A binder for this site on MraZ, a transcriptional regulator from Dictyoglomus, faces a mixed chemical problem. The surface combines oily and aromatic side chains with charged ones, so a partner has to cover nonpolar groups without stranding polar ones away from water. Our starting point is a 64-residue minibinder with two helices joined by a loop.

Target sequence: MFVGEYYHSLDEKGRLIVPNNFRQLLGETFYLTRGFERCLNIYTITDWNNFSEIISSFSPTDDLMRRLCRFWFSGSVQVTTDKLGRILIPSFLIDYAELYKDVVIIGAGRHIEIWAKERWEEFNKEENILESMKEINEKVSELWKR

Starting binder: MSYTEKIKAALEELAELFEEYQELEDSDDGYYDSPEIKKAVRKIQIAKSELEDLIFEYIEAKKQ

Computed backbone of the complex, before any changes:
Amino acid sequence: MFVGEYYHSLDEKGRLIVPNNFRQLLGETFYLTRGFERCLNIYTITDWNNFSEIISSFSPTDDLMRRLCRFWFSGSVQVTTDKLGRILIPSFLIDYAELYKDVVIIGAGRHIEIWAKERWEEFNKEENILESMKEINEKVSELWKR
Amino acid sequence: MSYTEKIKAALEELAELFEEYQELEDSDDGYYDSPEIKKAVRKIQIAKSELEDLIFEYIEAKKQ
Repeated sequence: MFVGEYYHSLDEKGRLIVPNNFRQLLGETFYLTRGFERCLNIYTITDWNNFSEIISSFSPTDDLMRRLCRFWFSGSVQVTTDKLGRILIPSFLIDYAELYKDVVIIGAGRHIEIWAKERWEEFNKEENILESMKEINEKVSELWKR
Repeated sequence: MSYTEKIKAALEELAELFEEYQELEDSDDGYYDSPEIKKAVRKIQIAKSELEDLIFEYIEAKKQ
């Protein structure tokens, strides 16, 4: 399980250190992907492969799922840490997640998220978290009624 | 509903929420301050978490 918040910044070449305890669970090579929230996600190779097989199984049948599949695969890059534990983030992913200032690296359970610090702080204020938990409860109730 | 049916429904919902978010983002210069954008992001976060849980449950169920 990936846990905690870590505060860093990109260097001049677009490299970001991955926290040591995360690297112990990830290994040296993993996937960097677009997150829907204008963040980046890090998945292990195993989890990325599993999600990708499932996602691609639905894409031939409608346009929305084809666009989702394209978004997922075109936004995914396999990356390897260097000897200092850094990854090079491609510029199109830096631009997508707006990683031009300070960066927050988040353990989100089964995956890692990389956020622009200002965006993370805005969306994850205590008030926003409580509202999100209320919406989760409502959604679970709806699924039970099916 | 089977796991695959639940996963497909969760993916469709996530894709719809993402498109709604992109439309709001395109039309709103105050991207971090808008209540509509904050709500859309919260919905995406919830749907993403649910999808991940379903996928992992499906994978674990297949190992049984």

Every structure and outcome here is a computed prediction, and none has been checked by experiment. Each design is built from the running best and compared with it.

Problem: What does Arg42Ala, in the binder's second helix, do to the starting design?

Solution: The swap is predicted to be harmless. Arginine lies against target Glu131 and Ser132 and forms a salt bridge with the glutamate, while alanine makes no lasting contact. That charge pair appears dispensable, and the starting design remains the running best.

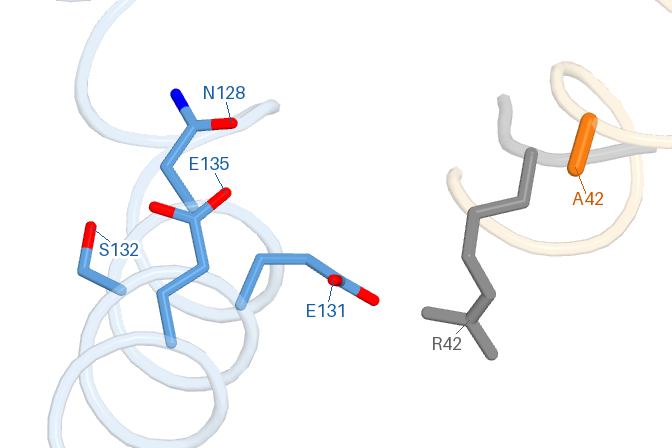
Arg42Ala, with the old side chain in gray, the new one in orange, and target Asn128, Glu131, Ser132 and Glu135 in blue. Only one of the repeated predictions is pictured each time, with dashes for its possible hydrogen bonds; the description keeps to bonds found in a majority of the models.

Problem: How does Ile55Val, farther along the same binder helix, fare?

Solution: The modelled interface improves. Valine is one carbon smaller but still meets target Phe51 and Ile54. Elsewhere, binder Leu14 and Phe18 gain target Leu68, binder Leu11 trades target Phe58 for the target's own Ile55, and binder Arg42 loses some packing. The smaller side chain may let the helices settle differently. Val55 is carried forward.

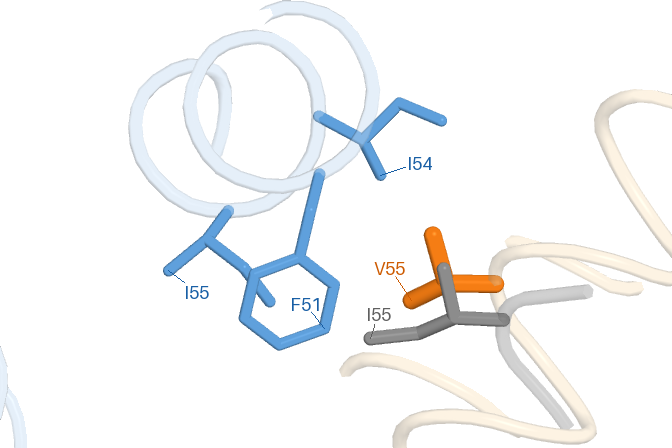
Binder Ile55Val beside target Phe51, Ile54 and Ile55.

Problem: Does shortening an acid in the binder's first helix, with Glu25Asp, matter?

Solution: The design ranks about the same. Aspartate keeps the salt bridge to target Arg38 but gives up glutamate's packing against it, suggesting that either length serves. The running best keeps Glu25.

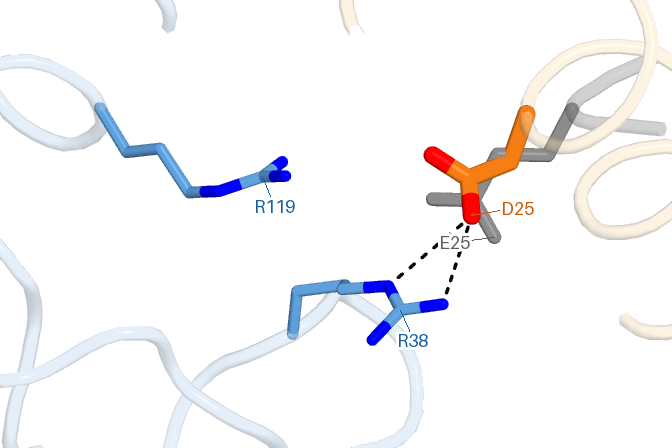
Glu25Asp with target Arg38 and Arg119.

Problem: What happens when Phe18Tyr adds a hydroxyl to a ring in the first helix?

Solution: Predicted affinity falls sharply, and the swap is dropped. Phenylalanine nestles among target Phe36, Leu68 and Phe71. Tyrosine keeps the aromatic neighbours but loses Leu68, as does binder Leu14. One plausible reading is that the longer, polar-tipped ring fits this oily patch poorly and shifts the packing around it.

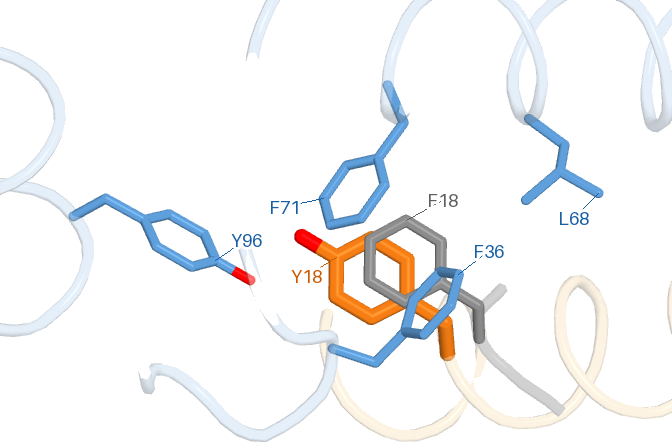
Phe18Tyr among target Phe36, Leu68, Phe71 and Tyr96.

Problem: What comes of Lys48Tyr, which exchanges a charge for a ring in the second helix?

Solution: The design ranks far better and becomes the running best. Lysine rests against target Phe36 alone. Tyrosine keeps that contact, reaches target Phe51, Trp72 and His111, and hydrogen-bonds to target Tyr43. Its ring probably fills an aromatic pocket that suits a flexible, charged chain poorly, while its hydroxyl finds a partner to offset the cost of leaving water.

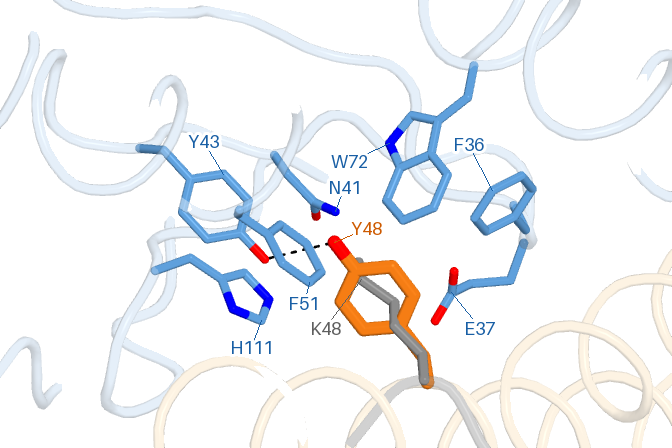
Lys48Tyr with target residues including Phe36, Tyr43, Phe51, Trp72 and His111.

Problem: How does the binder respond to Glu16Leu, Phe18Ile and Lys39Gly together?

Solution: The modelled interface deteriorates badly, and none is kept. Leu16 touches target Leu64 as glutamate does, and Gly39 grazes target Ser132 where lysine has no steady partner. Ile18 holds target Phe36 but loses Leu68 and Phe71, and binder Leu11 and Ala15 also part from Leu68. Thinner packing could be responsible, as could glycine's tendency to loosen a helix, but the effects cannot be separated.

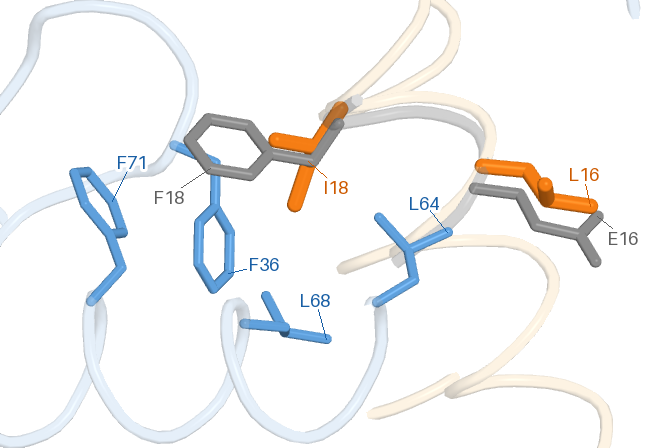
Phe18Ile and Glu16Leu with target Phe36, Leu64, Leu68 and Phe71.

Problem: What does Leu11Met, an unbranched replacement in the first helix, change?

Solution: Predicted affinity holds level, so Leu11 stays. Methionine keeps leucine's contacts with target Ile55, Phe58 and Met65, although both it and binder Phe18 lose target Leu68. A flexible, oily chain of similar size seems an adequate substitute.

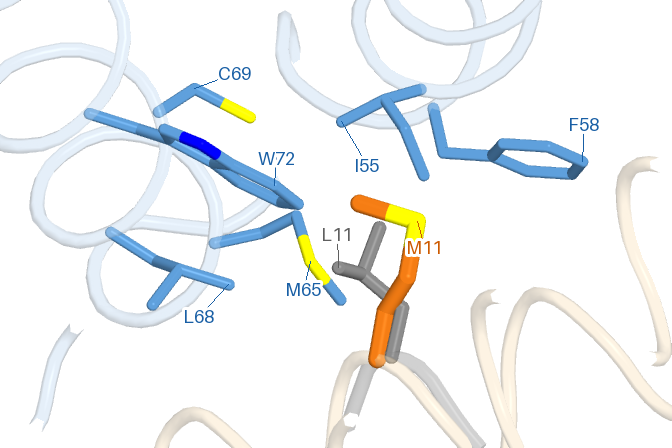
Leu11Met with target residues including Ile55, Phe58, Met65 and Leu68.

Problem: Does lengthening an acid in the binder's loop, with Asp33Glu, make a difference?

Solution: The ranking hardly moves, and the swap is left behind. Aspartate sits against the like-charged target Glu122. Glutamate still touches that residue, while adding a salt bridge to target Arg119 and contact with Phe123. However, binder Tyr32 loses target Glu118 and Phe123, so gains and losses may cancel.

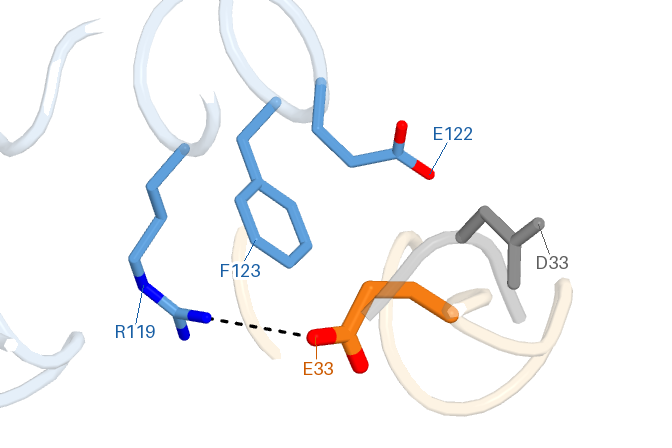
Asp33Glu near target Arg119, Glu122 and Phe123.

Problem: What is the combined effect of Phe18Val, Tyr32Lys and Lys38Arg?

Solution: By the model, this design is about as likely to bind as the running best, which stands. Val18 keeps target Phe36 and Leu68 but loses Phe71. Lys32 gives up tyrosine's contacts with target Glu118, Arg119, Glu122 and Phe123. Arg38 preserves the bridge to Glu122 and the contact with Phe123, and reaches target Asn128. In this combination, at least, position 18 can do without a ring.

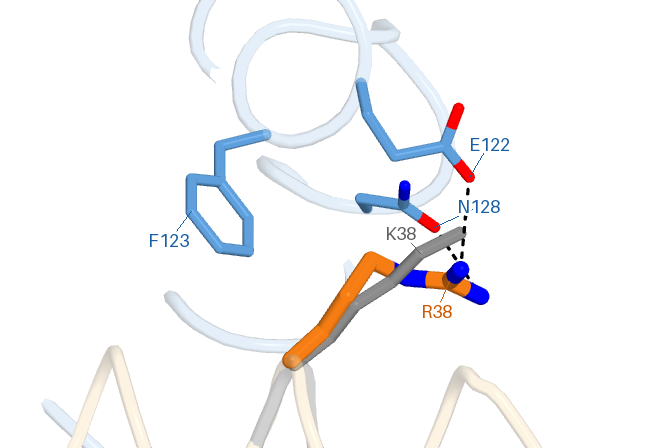
Lys38Arg with target Glu122, Phe123 and Asn128.

Problem: How does the loop swap Tyr32Leu do by itself?

Solution: It is predicted to be harmless, though it is not adopted. Tyrosine lies across target Glu118, Arg119, Glu122 and Phe123, whereas leucine finds no consistent partner. Those loop contacts apparently contribute little.

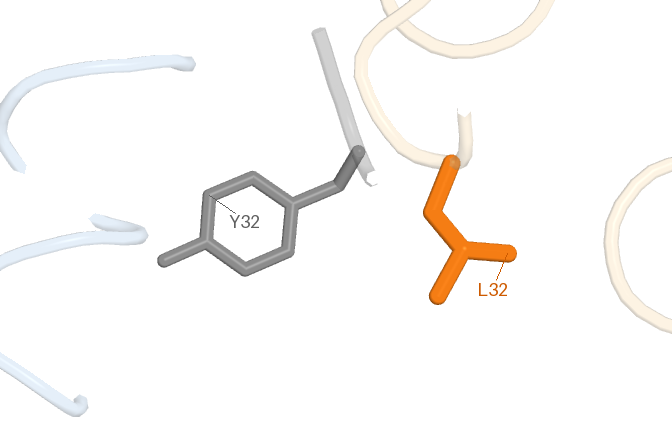
Tyr32Leu, with the old binder laid onto the new pose and no target residue near enough to draw.

Problem: What follows when Leu14Gly removes a side chain from the first helix?

Solution: The design ranks far worse and is discarded. Leucine spans target Phe36 and Leu68, but with glycine the binder cannot be placed reliably, so there are no new contacts to read. Lost hydrophobic packing and a floppier helix are both reasonable suspects.

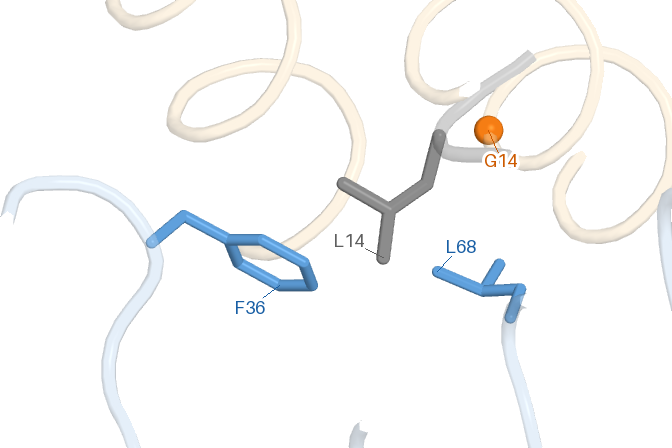
Leu14Gly with target Phe36 and Leu68.

Problem: Does Glu19Leu, turning a first-helix acid oily, alter the prediction?

Solution: The modelled interface is about as good as before, and Glu19 stays. Leucine keeps the contact with target Leu64 but cannot form the salt bridge to target Arg67. Charge pairs often gain little over their interactions with water, which may be the case here.

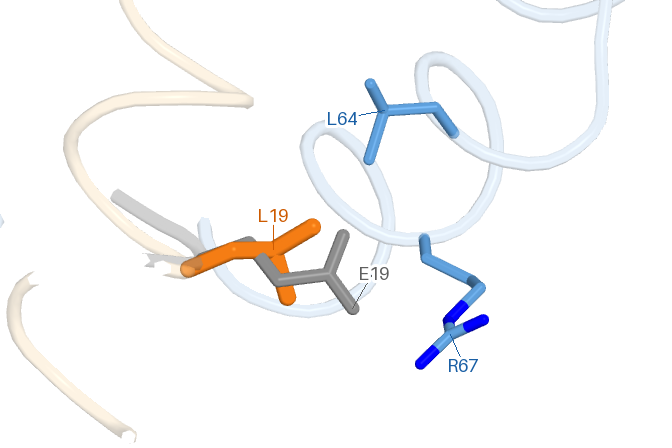
Glu19Leu beside target Leu64 and Arg67.

Problem: What about Thr4Glu, near the start of the binder's first helix?

Solution: Predicted affinity is essentially unchanged. Threonine only brushes target Phe58, and the longer glutamate lies more fully against it. That added contact brings no evident benefit, and the swap is not kept.

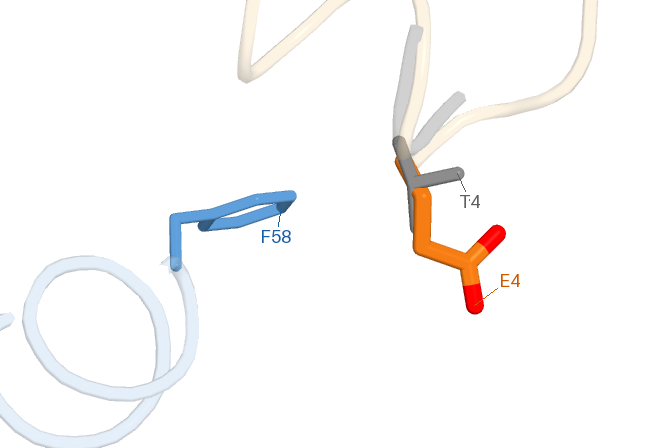
Thr4Glu next to target Phe58.

Problem: How does Glu50Ile in the second helix compare?

Solution: It ranks level with the running best and is set aside. Glutamate has no regular contact with the target, and isoleucine merely skims target Ile136 and Asn137. The position is probably too peripheral for an oily group to bury much surface.

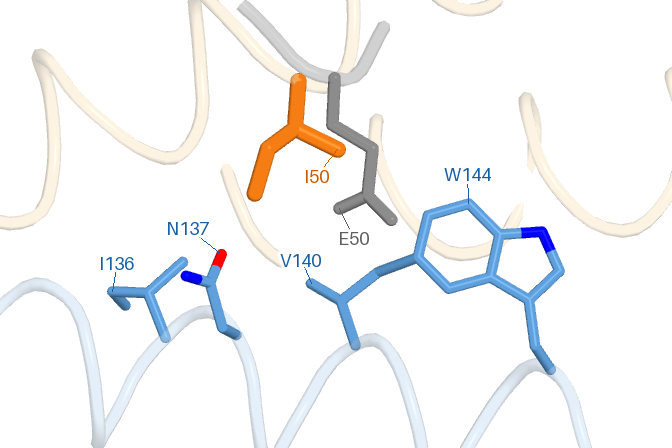
Glu50Ile with target Ile136, Asn137, Val140 and Trp144.

Problem: What does Leu11Phe do by placing a ring in the first helix?

Solution: The swap is predicted to be harmful, so leucine remains. Phenylalanine keeps target Ile55, Met65 and Leu68, and exchanges Phe58 for Cys69. Since methionine is tolerated here, the trouble may lie in the ring's bulk and rigidity.

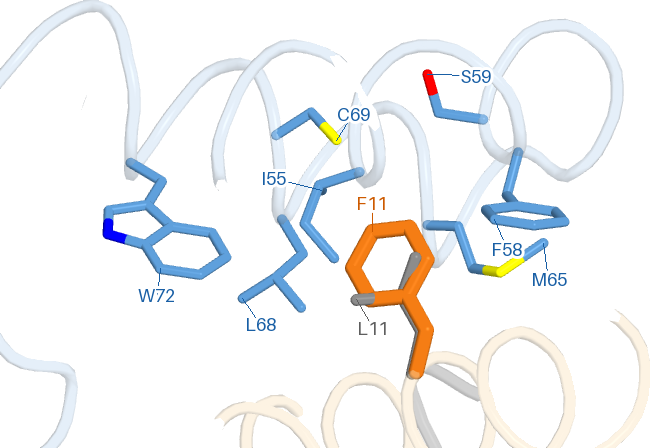
Leu11Phe with target residues including Ile55, Phe58, Met65, Leu68 and Cys69.

Problem: And what does Leu51Trp do by placing one in the second?

Solution: The design is much less likely to bind, by the model, and is dropped. Leucine touches target Ile55 and Trp72, while tryptophan keeps Ile55 and trades Trp72 for Phe51. Binder Tyr48 loses both Phe51 and Trp72, and binder Phe18 loses target Leu68. The large indole appears to crowd Tyr48 out of part of its pocket.

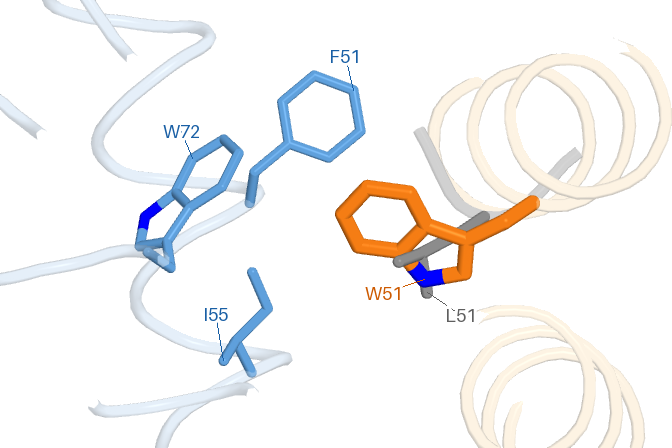
Leu51Trp with target Phe51, Ile55 and Trp72.

Problem: Does the first helix respond to Lys8Thr?

Solution: The ranking stays much the same, as does the running best. Lysine lies along target Phe58, while the shorter threonine makes only glancing contact with it and target Met65. Binder Ile46 meanwhile picks up target Ile136. Lysine's reach does not seem essential.

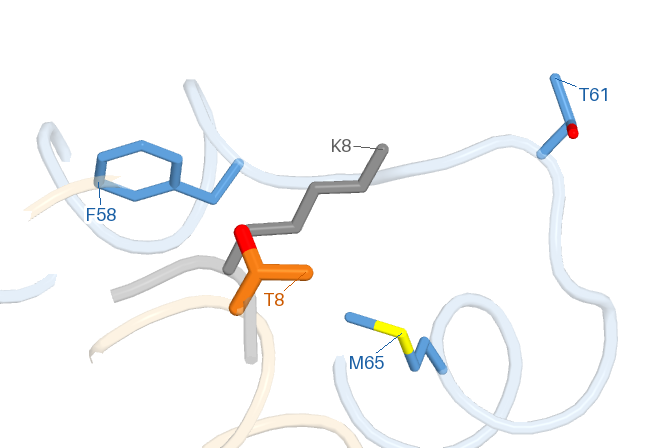
Lys8Thr near target Phe58, Thr61 and Met65.

Problem: What results from making Thr4Arg, Phe18His and Tyr32Leu at once?

Solution: Predicted affinity rises, and all three swaps are carried forward. Arg4 turns a faint touch on target Phe58 into fuller packing and hydrogen-bonds to target Ser57. His18 keeps target Phe36 and Phe71 but loses Leu68, as does binder Leu11. Leu32 this time retains tyrosine's contacts with target Glu118, Arg119, Glu122 and Phe123.

Tyr32Leu is neutral alone, which points toward the other swaps or the combination, but neither Arg4 nor His18 is tested singly. Histidine also shows that polarity or losing Leu68 cannot by itself explain the Phe18Tyr result, leaving tyrosine's greater length as a likelier cause.

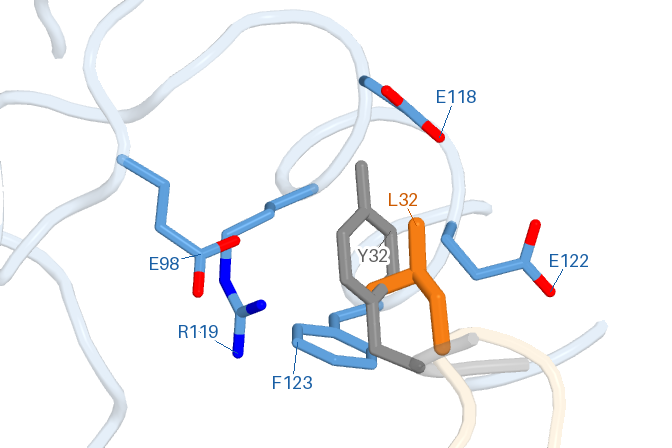
Tyr32Leu with target Glu98, Glu118, Arg119, Glu122 and Phe123.

This design is the best overall. It carries Thr4Arg, Phe18His, Tyr32Leu, Lys48Tyr and Ile55Val, ranks far better than the start, and has a confidently predicted interface.

Final binder: MSYREKIKAALEELAELHEEYQELEDSDDGYLDSPEIKKAVRKIQIAYSELEDLVFEYIEAKKQ

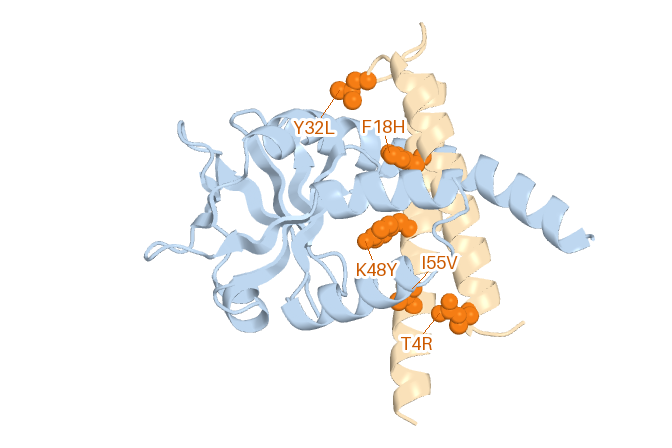
The whole final complex, with the target in pale blue, the binder in pale orange and side chains that differ from the start as orange spheres.

Against this target, the predictions favor a closely fitted hydrophobic core. The clearest gain is binder Tyr48, with its ring among target Phe36, Phe51, Trp72 and His111 and a hydrogen bond to Tyr43. Nearby binder positions do better with modest sizes: leucine over tryptophan at 51, and valine over isoleucine at 55.

On the binder's first helix, the predictions favor leucine over glycine at 14, and leucine or methionine over phenylalanine at 11. Position 18 accepts phenylalanine and, alongside other swaps, histidine or valine. Tyrosine is one to avoid there, and isoleucine remains suspect. Arg4, His18 and Leu32 are supported as a set.

Around this core, single swaps that add or remove salt bridges and loop contacts change little. The predictions reward filling the aromatic pocket, giving its hydroxyl a partner and keeping the surrounding leucines, without adding bulk that crowds them.